Engineer: What is the target?

Analyst: A DUF6922 domain-containing protein from Candidatus Curtissbacteria, possibly just one domain of it. The site is a mostly helical surface that mixes hydrophobic and charged side chains.

Engineer: The target sequence is: MALPSFLQSCLASYDLSKMDKNRHKETIITSVLNKGDGKDLDWLCKTYTRKEIEEVVASPQRGMWFREVLTYWQKILDIKIPRFKRELAYFNLNPNPDLYKKFFKI

The starting binder, a nanobody of 118 residues, is: QVQLVESGGGLVRPGGSLRLSCAASGSNIFFYTMGWYRQAPGKQRELVARISLGGDTDYADSVKGRFTISRDNAKNAVYLQMNSLKPEDTAVYYCNARGFSSSEDEYWGQGTQVTVSS

Structure prediction before any mutation:
């Protein structure tokens, strides 16, 4: 089943035609929570259960998270993640500060 | 399951303003489309304003430009700012939460009275 084309902006490095909502669940949830807009978030919550989203945030993919985004979702979902796992989840590159400000507005 | 409690209703003169609050508990509102509905005596309950979890809003024509819905997921709350109030806005206002994943999960508050009168 093909992913909606509007997801391409938050999955910029991926070929959506080769992605599956079940097999690539962790990557899709992570990318939408870090980079998605309102339409992407609406789709995400229609597509995945609360538990599925919470599980992805609670075991965050290594190197795939903006610091401020992960902090926000920990608060919203009431999830505590050990510091060691949080540090592994953060991008290895220094993120653009303007991207952080955009995500805080959610 | 979500419990919703409305507050901020009251008596106000035409042209005045009120801000309704809806406090949620049990689960975070992030997972829900939130809405305000109203019901005047002898009339059907009608949608006033709706806000998706992503922030898209929808308003009844009768309130566009005067009312603003907002959500604060961090505080687990939804608000309705009501400006330029008219006597026809008099009603009980209800907070509503509707989930995506089970399609039939819908929760209502008990309502708060808004009365616009001279």
């Amino acid at each position: 089943m093909a992913l909606p084309s509007f997801l391409q902006s938050c999955l910029a490095s991926y070929d959506l035609s080769k992605m599956d909502k079940n097999r690539h669940k962790e990557t899709i949830i992570t990318s939408v929570l870090n980079k998605g807009d309102g339409k992407d978030l609406d789709w995400l919550c229609k597509t995945y259960t609360r538990k599925e989203i919470e599980e992805v945030v609670a075991s965050p993919q290594r190197g795939m998270w903006f610091r401020e985004v992960l902090t926000y979702w920990q608060k919203i979902l009431d999830i505590k993640i050990p510091r060691f796992k949080r540090e592994l989840a953060y991008f290895n590159l220094n993120p653009n500060p303007d991207l952080y400000k955009k995500f805080f507005k959610i | 399951q979500v419990q919703l409690v409305e507050s901020g209703g009251g008596l106000v003169r035409p042209g005045g303003s009120l801000r309704l609050s809806c406090a949620a508990s049990g689960s975070n509102i992030f997972f829900y489309t939130m809405g305000w509905y109203r019901q005047a005596p002898g009339k059907q309950r009608e949608l006033v304003a709706r806000i998706s979890l992503g922030g898209d809003t929808d308003y009844a024509d009768s309130v566009k430009g005067r009312f603003t819905i907002s959500r604060d997921n961090a505080k687990n709350a939804v608000y309705l700012q009501m400006n330029s109030l008219k006597p026809e806005d008099t009603a009980v206002y209800y907070c509503n939460a509707r989930g995506f994943s089970s399609s039939e999960d819908e929760y209502w508050g008990q309502g708060t009275q808004v009365t616009v009168s001279s």

Analyst: Numbering runs sequentially along each chain, not by an antibody scheme. Every structure and outcome here is computed, with none confirmed by experiment. Each round alters the binder and is judged against the incumbent, the best design so far.

Engineer: The first round changes S to D at position 27, in CDR1.

Analyst: S27 hydrogen-bonds to the target's R50. The change is predicted to boost binding greatly, and this design becomes the incumbent. D27 forms a salt bridge with R50, probably adding charge attraction to what was a neutral hydrogen bond.

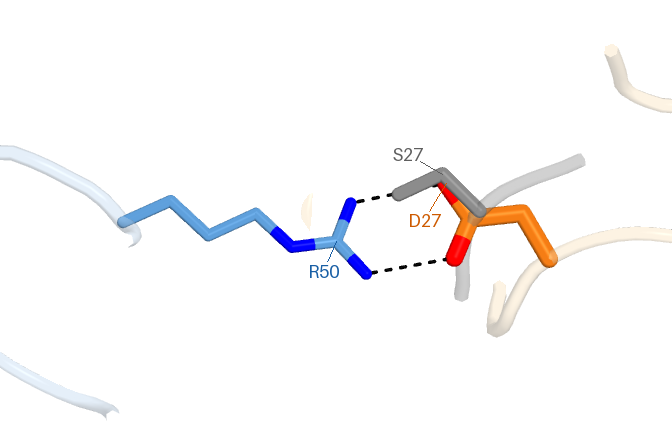
S to D at position 27 beside R50, with the old side chain gray, the new one orange and target residues blue. Throughout, dashed lines are the polar contacts of just the one model drawn; the text follows the consensus of the predictions, so the two can differ.

Engineer: What about L to M at position 53, in CDR2, with F to H at position 100, in CDR3?

Analyst: Both old residues rest against the target's C45, and F100 also meets its K46. The pair scores above the incumbent and is carried forward. M53 and H100 both contact C45, while the binder's F31 gains the target's I53 and E54. A snugger fit may explain it, but neither change can be credited alone.

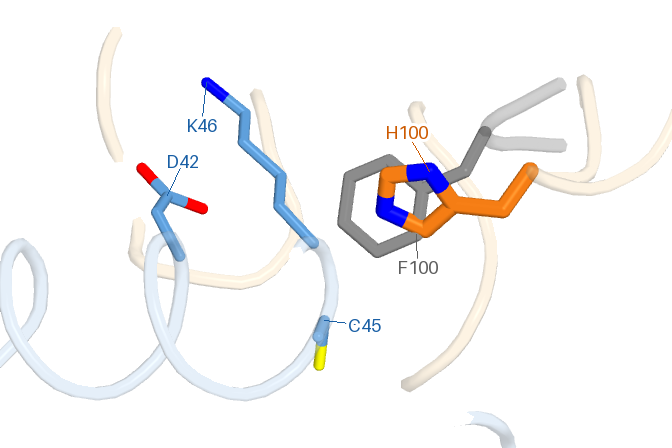
F to H at position 100, with the target's D42, C45 and K46.

Engineer: Next come Y to T at position 32 and G to A at position 54.

Analyst: Y32, in CDR1, grazes the target's R50, and G54, in CDR2, makes a backbone hydrogen bond to its D42. This design scores far below the incumbent. It has no reliable docked arrangement, so the contacts cannot say which change matters.

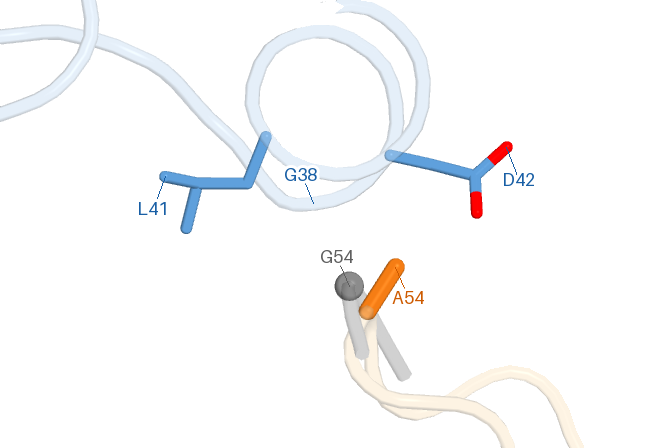
G to A at position 54, with the target's G38, L41 and D42.

Engineer: And D to Y at position 27 with G to N at position 54?

Analyst: D27 holds the salt bridge to the target's R50, and G54 the backbone bond to its D42. Together the changes are predicted to diminish binding sharply. The binder's placement becomes uncertain. Losing the charge at 27 is a plausible cause, though either change could contribute.

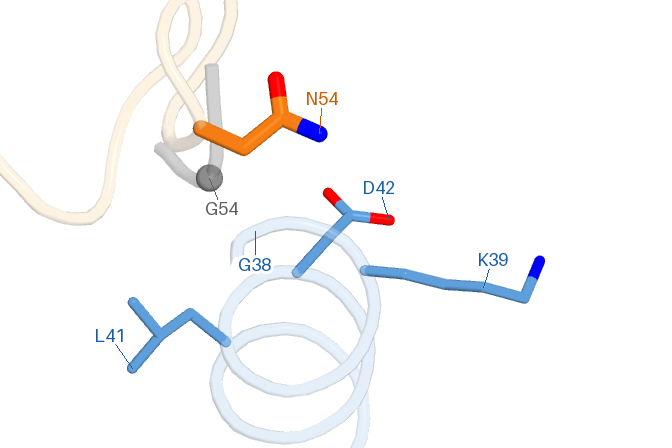
G to N at position 54, with the target's G38, K39, L41 and D42.

Engineer: Take G to H at position 54 by itself.

Analyst: That replaces the glycine bonded to the target's D42, and it scores far below the incumbent. H54 presses against the target's G38 and D42. The binder's S52 loses its own bond to D42, and F31 leaves the target's I53 and E54. New contacts, including a backbone bond from the binder's A74 to the target's K75, don't compensate. The ring probably needs more room than there is.

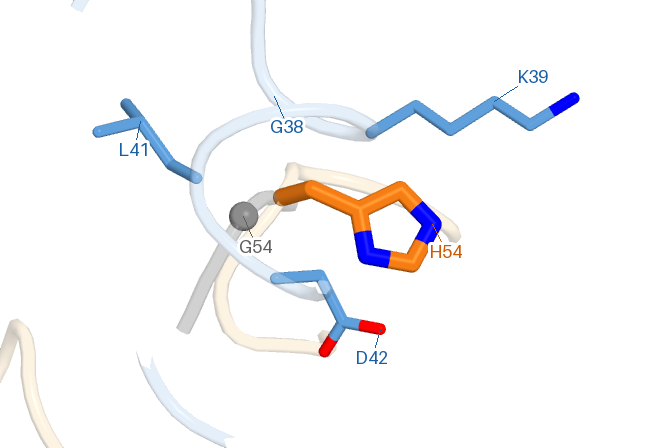
G to H at position 54, with the target's G38, K39, L41 and D42.

Engineer: How does F to L at position 30 fare?

Analyst: F30, in CDR1, lies against the target's C45, W73 and I76. Leucine is predicted to diminish binding heavily. It keeps W73 and I76 but misses C45, and the binder's F31 again loses I53 and E54. Being hydrophobic seems insufficient here, as the patch likely needs the ring's breadth.

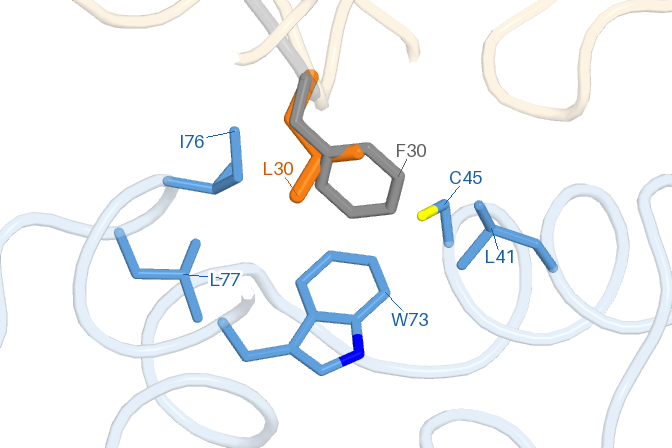
F to L at position 30, with the target's L41, C45, W73, I76 and L77.

Engineer: Then D to N at position 56, in CDR2?

Analyst: D56 sits at the edge of contact with the target's D42. The variant scores about level with the incumbent, which stays. N56 hydrogen-bonds to D42, and the binder's N28 gains the target's L77. The new bond may merely replace one with water.

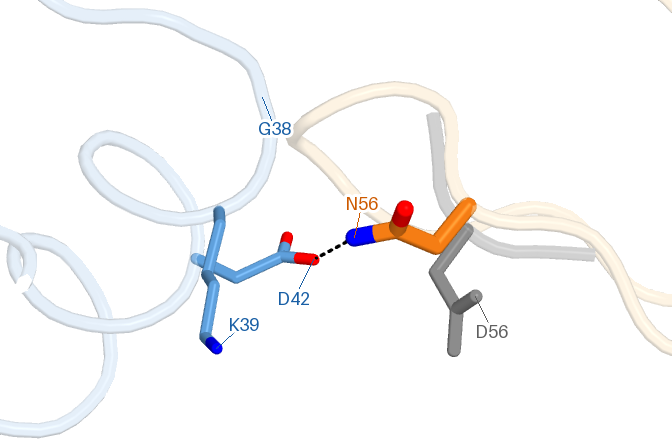
D to N at position 56, with the target's G38, K39 and D42.

Engineer: Now N to L at position 28 with D to E at position 56.

Analyst: N28, in CDR1, touches the target's I76 and hydrogen-bonds to its backbone, while D56 skims its D42. The combination scores below the incumbent. L28 moves onto the target's L77, and E56 only brushes its G38, K39 and D42. The binder's F30 gains L77, but F31 loses I53 and E54. Leucine's side chain cannot hydrogen-bond, a likely cost, though the changes aren't separated.

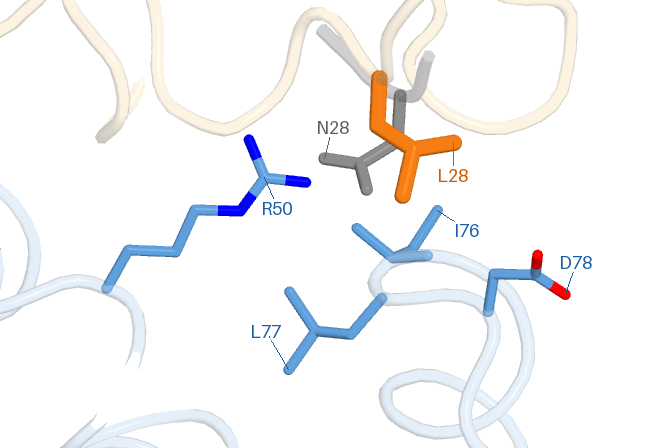
N to L at position 28, with the target's R50, I76, L77 and D78.

Engineer: What does D to K at position 56 do?

Analyst: It reverses the charge of a residue just within reach of the target's D42. Predicted binding is essentially unchanged, so the incumbent remains. K56 also hardly meets D42, suggesting this position is too peripheral for charge to matter much.

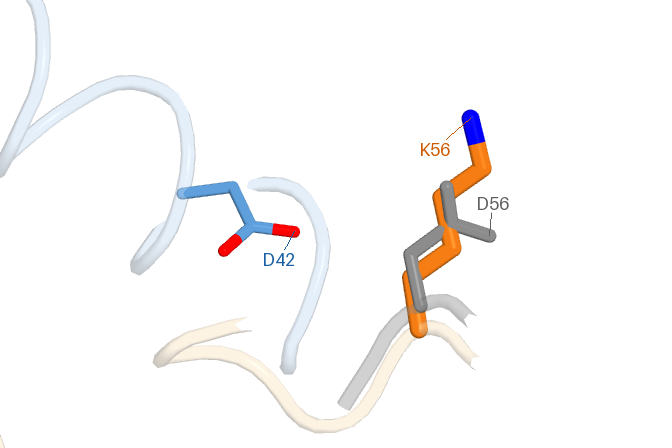
D to K at position 56, with the target's D42.

Engineer: Consider S to F at position 52 with H to Y at position 100.

Analyst: S52, in CDR2, hydrogen-bonds to the target's D42, and H100 leans on its C45. The result scores far below the incumbent. F52 scarcely reaches D42, and the binder's D56 ends up near that like charge. Y100 touches the target's C45 and K46 and bonds to their backbone. The lost serine bond may outweigh those gains, but neither change is isolated.

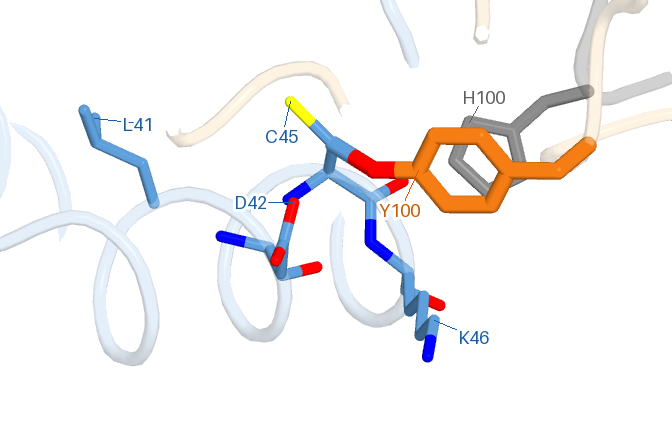
H to Y at position 100, with the target's L41, D42, C45 and K46.

Engineer: What about G to A at position 54 alone?

Analyst: This adds just a methyl group where the backbone bonds to the target's D42. It is predicted to diminish binding. A54 meets the target's G38 and the binder shifts. Despite some new contacts, both G54's and S52's bonds to D42 go, as does F31's hold on I53 and E54. Even a methyl seems to crowd the helix. The earlier pair fares worse still, so threonine at 32 probably carries its own cost.

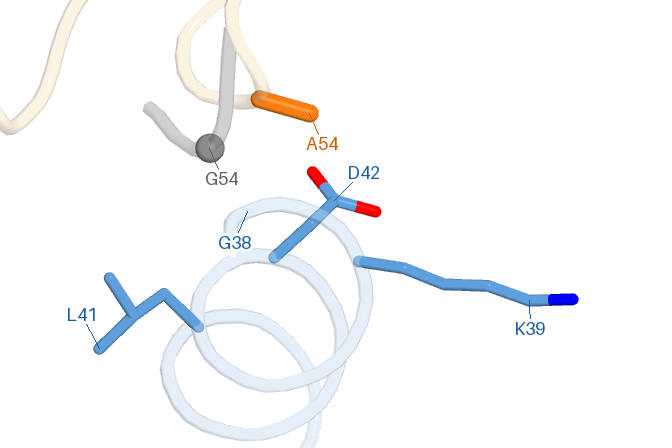
G to A at position 54, with the target's G38, K39, L41 and D42.

Engineer: And G to N at position 54 alone?

Analyst: The same glycine, bonded to the target's D42, gives way to a polar side chain, and the design scores below the incumbent. N54 meets the target's G38, shifting the binder with the same losses as alanine. That points to space rather than polarity. The drop is smaller than with tyrosine at 27 included, which implicates that change too.

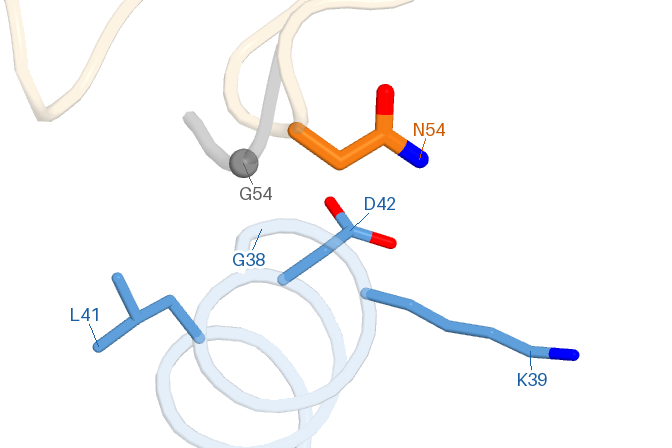
G to N at position 54, with the target's G38, K39, L41 and D42.

Engineer: Next, D to E at position 27 with F to S at position 30.

Analyst: D27 pairs with the target's R50, and F30 covers its C45, W73 and I76. These changes are predicted to diminish binding greatly. E27 keeps the charge but hardly reaches R50, S30 only grazes the target's I76 and L77, and the binder's F31 loses E54. Two anchors seem to loosen at once, so glutamate can't be judged separately.

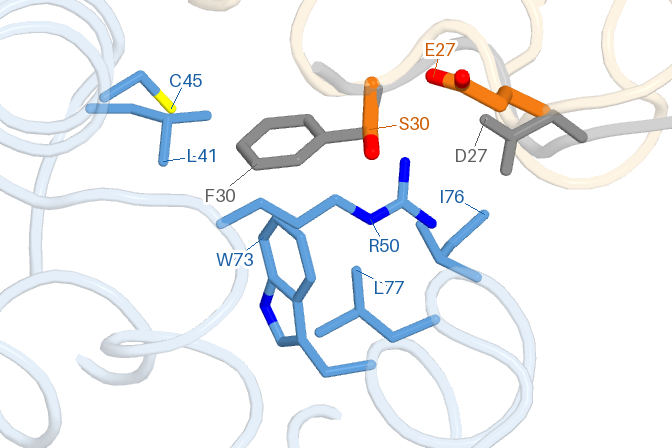
F to S at position 30 and D to E at position 27, with the target's L41, C45, R50, W73, I76 and L77.

Engineer: How about Y to D at position 32?

Analyst: Y32 makes only glancing contact with the target's R50. Aspartate scores far below the incumbent, and no dependable binding mode emerges. So light a contact doesn't explain the drop. The ring may support the binder's own loop shape, which would fit the threonine result too.

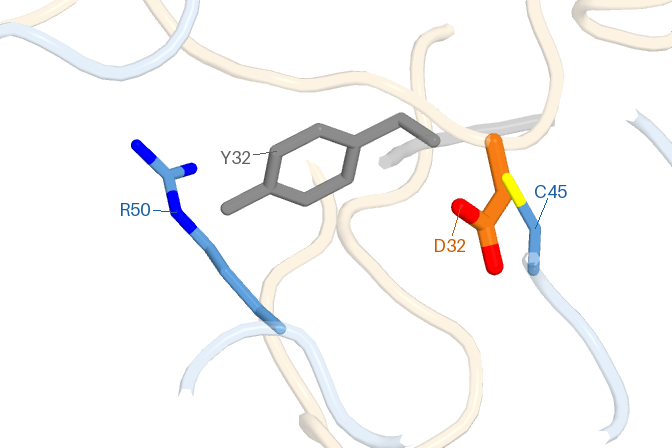
Y to D at position 32, with the target's C45 and R50.

Engineer: And S to K at position 52?

Analyst: S52 supplies a hydrogen bond to the target's D42. With lysine, the design scores below the incumbent. K52 lies against D42 without forming a salt bridge and approaches the target's positive K46, while the binder's D56 nears D42. A short hydroxyl apparently suits this spot better than a long side chain that brings repulsion.

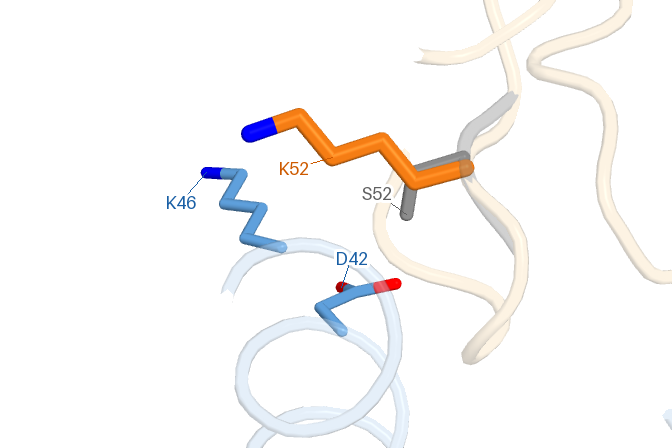
S to K at position 52, with the target's D42 and K46.

Engineer: What happens with F to E at position 31?

Analyst: F31, in CDR1, nestles among the target's C45, R50, I53, E54 and L77. The change is predicted to diminish binding severely. The binder can no longer be placed with confidence. Glutamate presumably removes hydrophobic burial and puts a negative charge near E54, which nearby R50 doesn't offset.

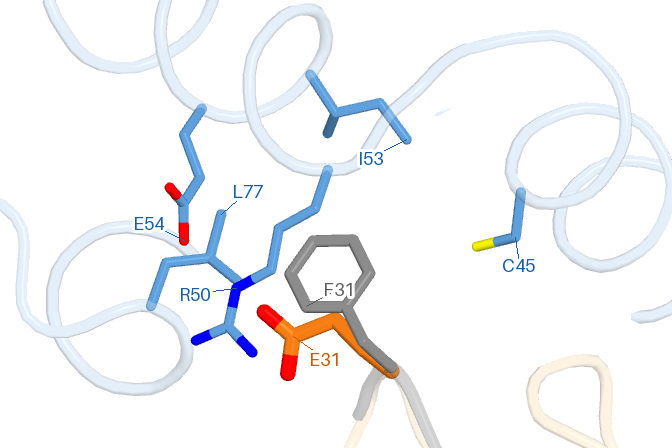
F to E at position 31, laid onto the earlier design's pose, with the target's C45, R50, I53, E54 and L77.

Engineer: Then N to T at position 28?

Analyst: N28 rests on the target's I76 and bonds to its backbone. Threonine is predicted to boost binding, making this the incumbent. T28 keeps the hydrogen bond while giving up the other contact with I76. The contacts don't explain the gain, though a shorter, branched side chain may hold that bond with less flexibility.

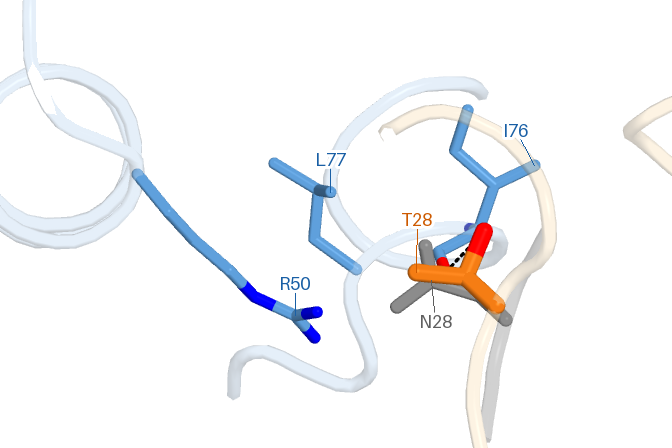
N to T at position 28, with the target's R50, I76 and L77.

Engineer: Which design is best overall?

Analyst: That one, carrying D27, T28, M53 and H100. It scores far above the start, with a confidently predicted interface. Its sequence is: QVQLVESGGGLVRPGGSLRLSCAASGDTIFFYTMGWYRQAPGKQRELVARISMGGDTDYADSVKGRFTISRDNAKNAVYLQMNSLKPEDTAVYYCNARGHSSSEDEYWGQGTQVTVSS

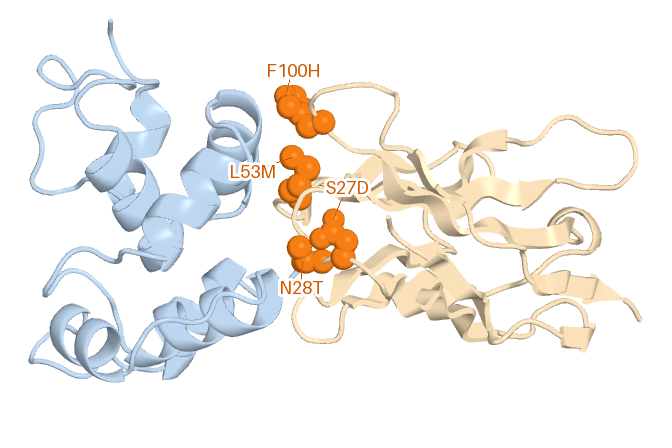
The whole final complex, target pale blue and binder pale orange, with side chains that differ from the start as orange spheres.

Engineer: So what does this target want from a binder?

Analyst: In CDR1, the predictions favor aspartate at 27 for the target's R50, and a small hydrogen-bonding side chain at 28 for its I76 backbone. They favor phenylalanines at 30 and 31, the first over the target's C45, W73 and I76, the second against its R50, I53 and L77. Tyrosine is best kept at 32 despite its light contact.

In CDR2, they favor gripping the target's D42 with serine at 52 and the backbone of 53 and glycine 54. Methionine at 53, on the target's C45, and histidine at 100, beside its K46 in the final model, are supported only as a pair. Position 56 tolerates either charge.

The things to avoid, by these predictions, are a side chain at 54, a long or bulky residue at 52, and replacing the aromatic rings at 30 to 32 with smaller or charged groups.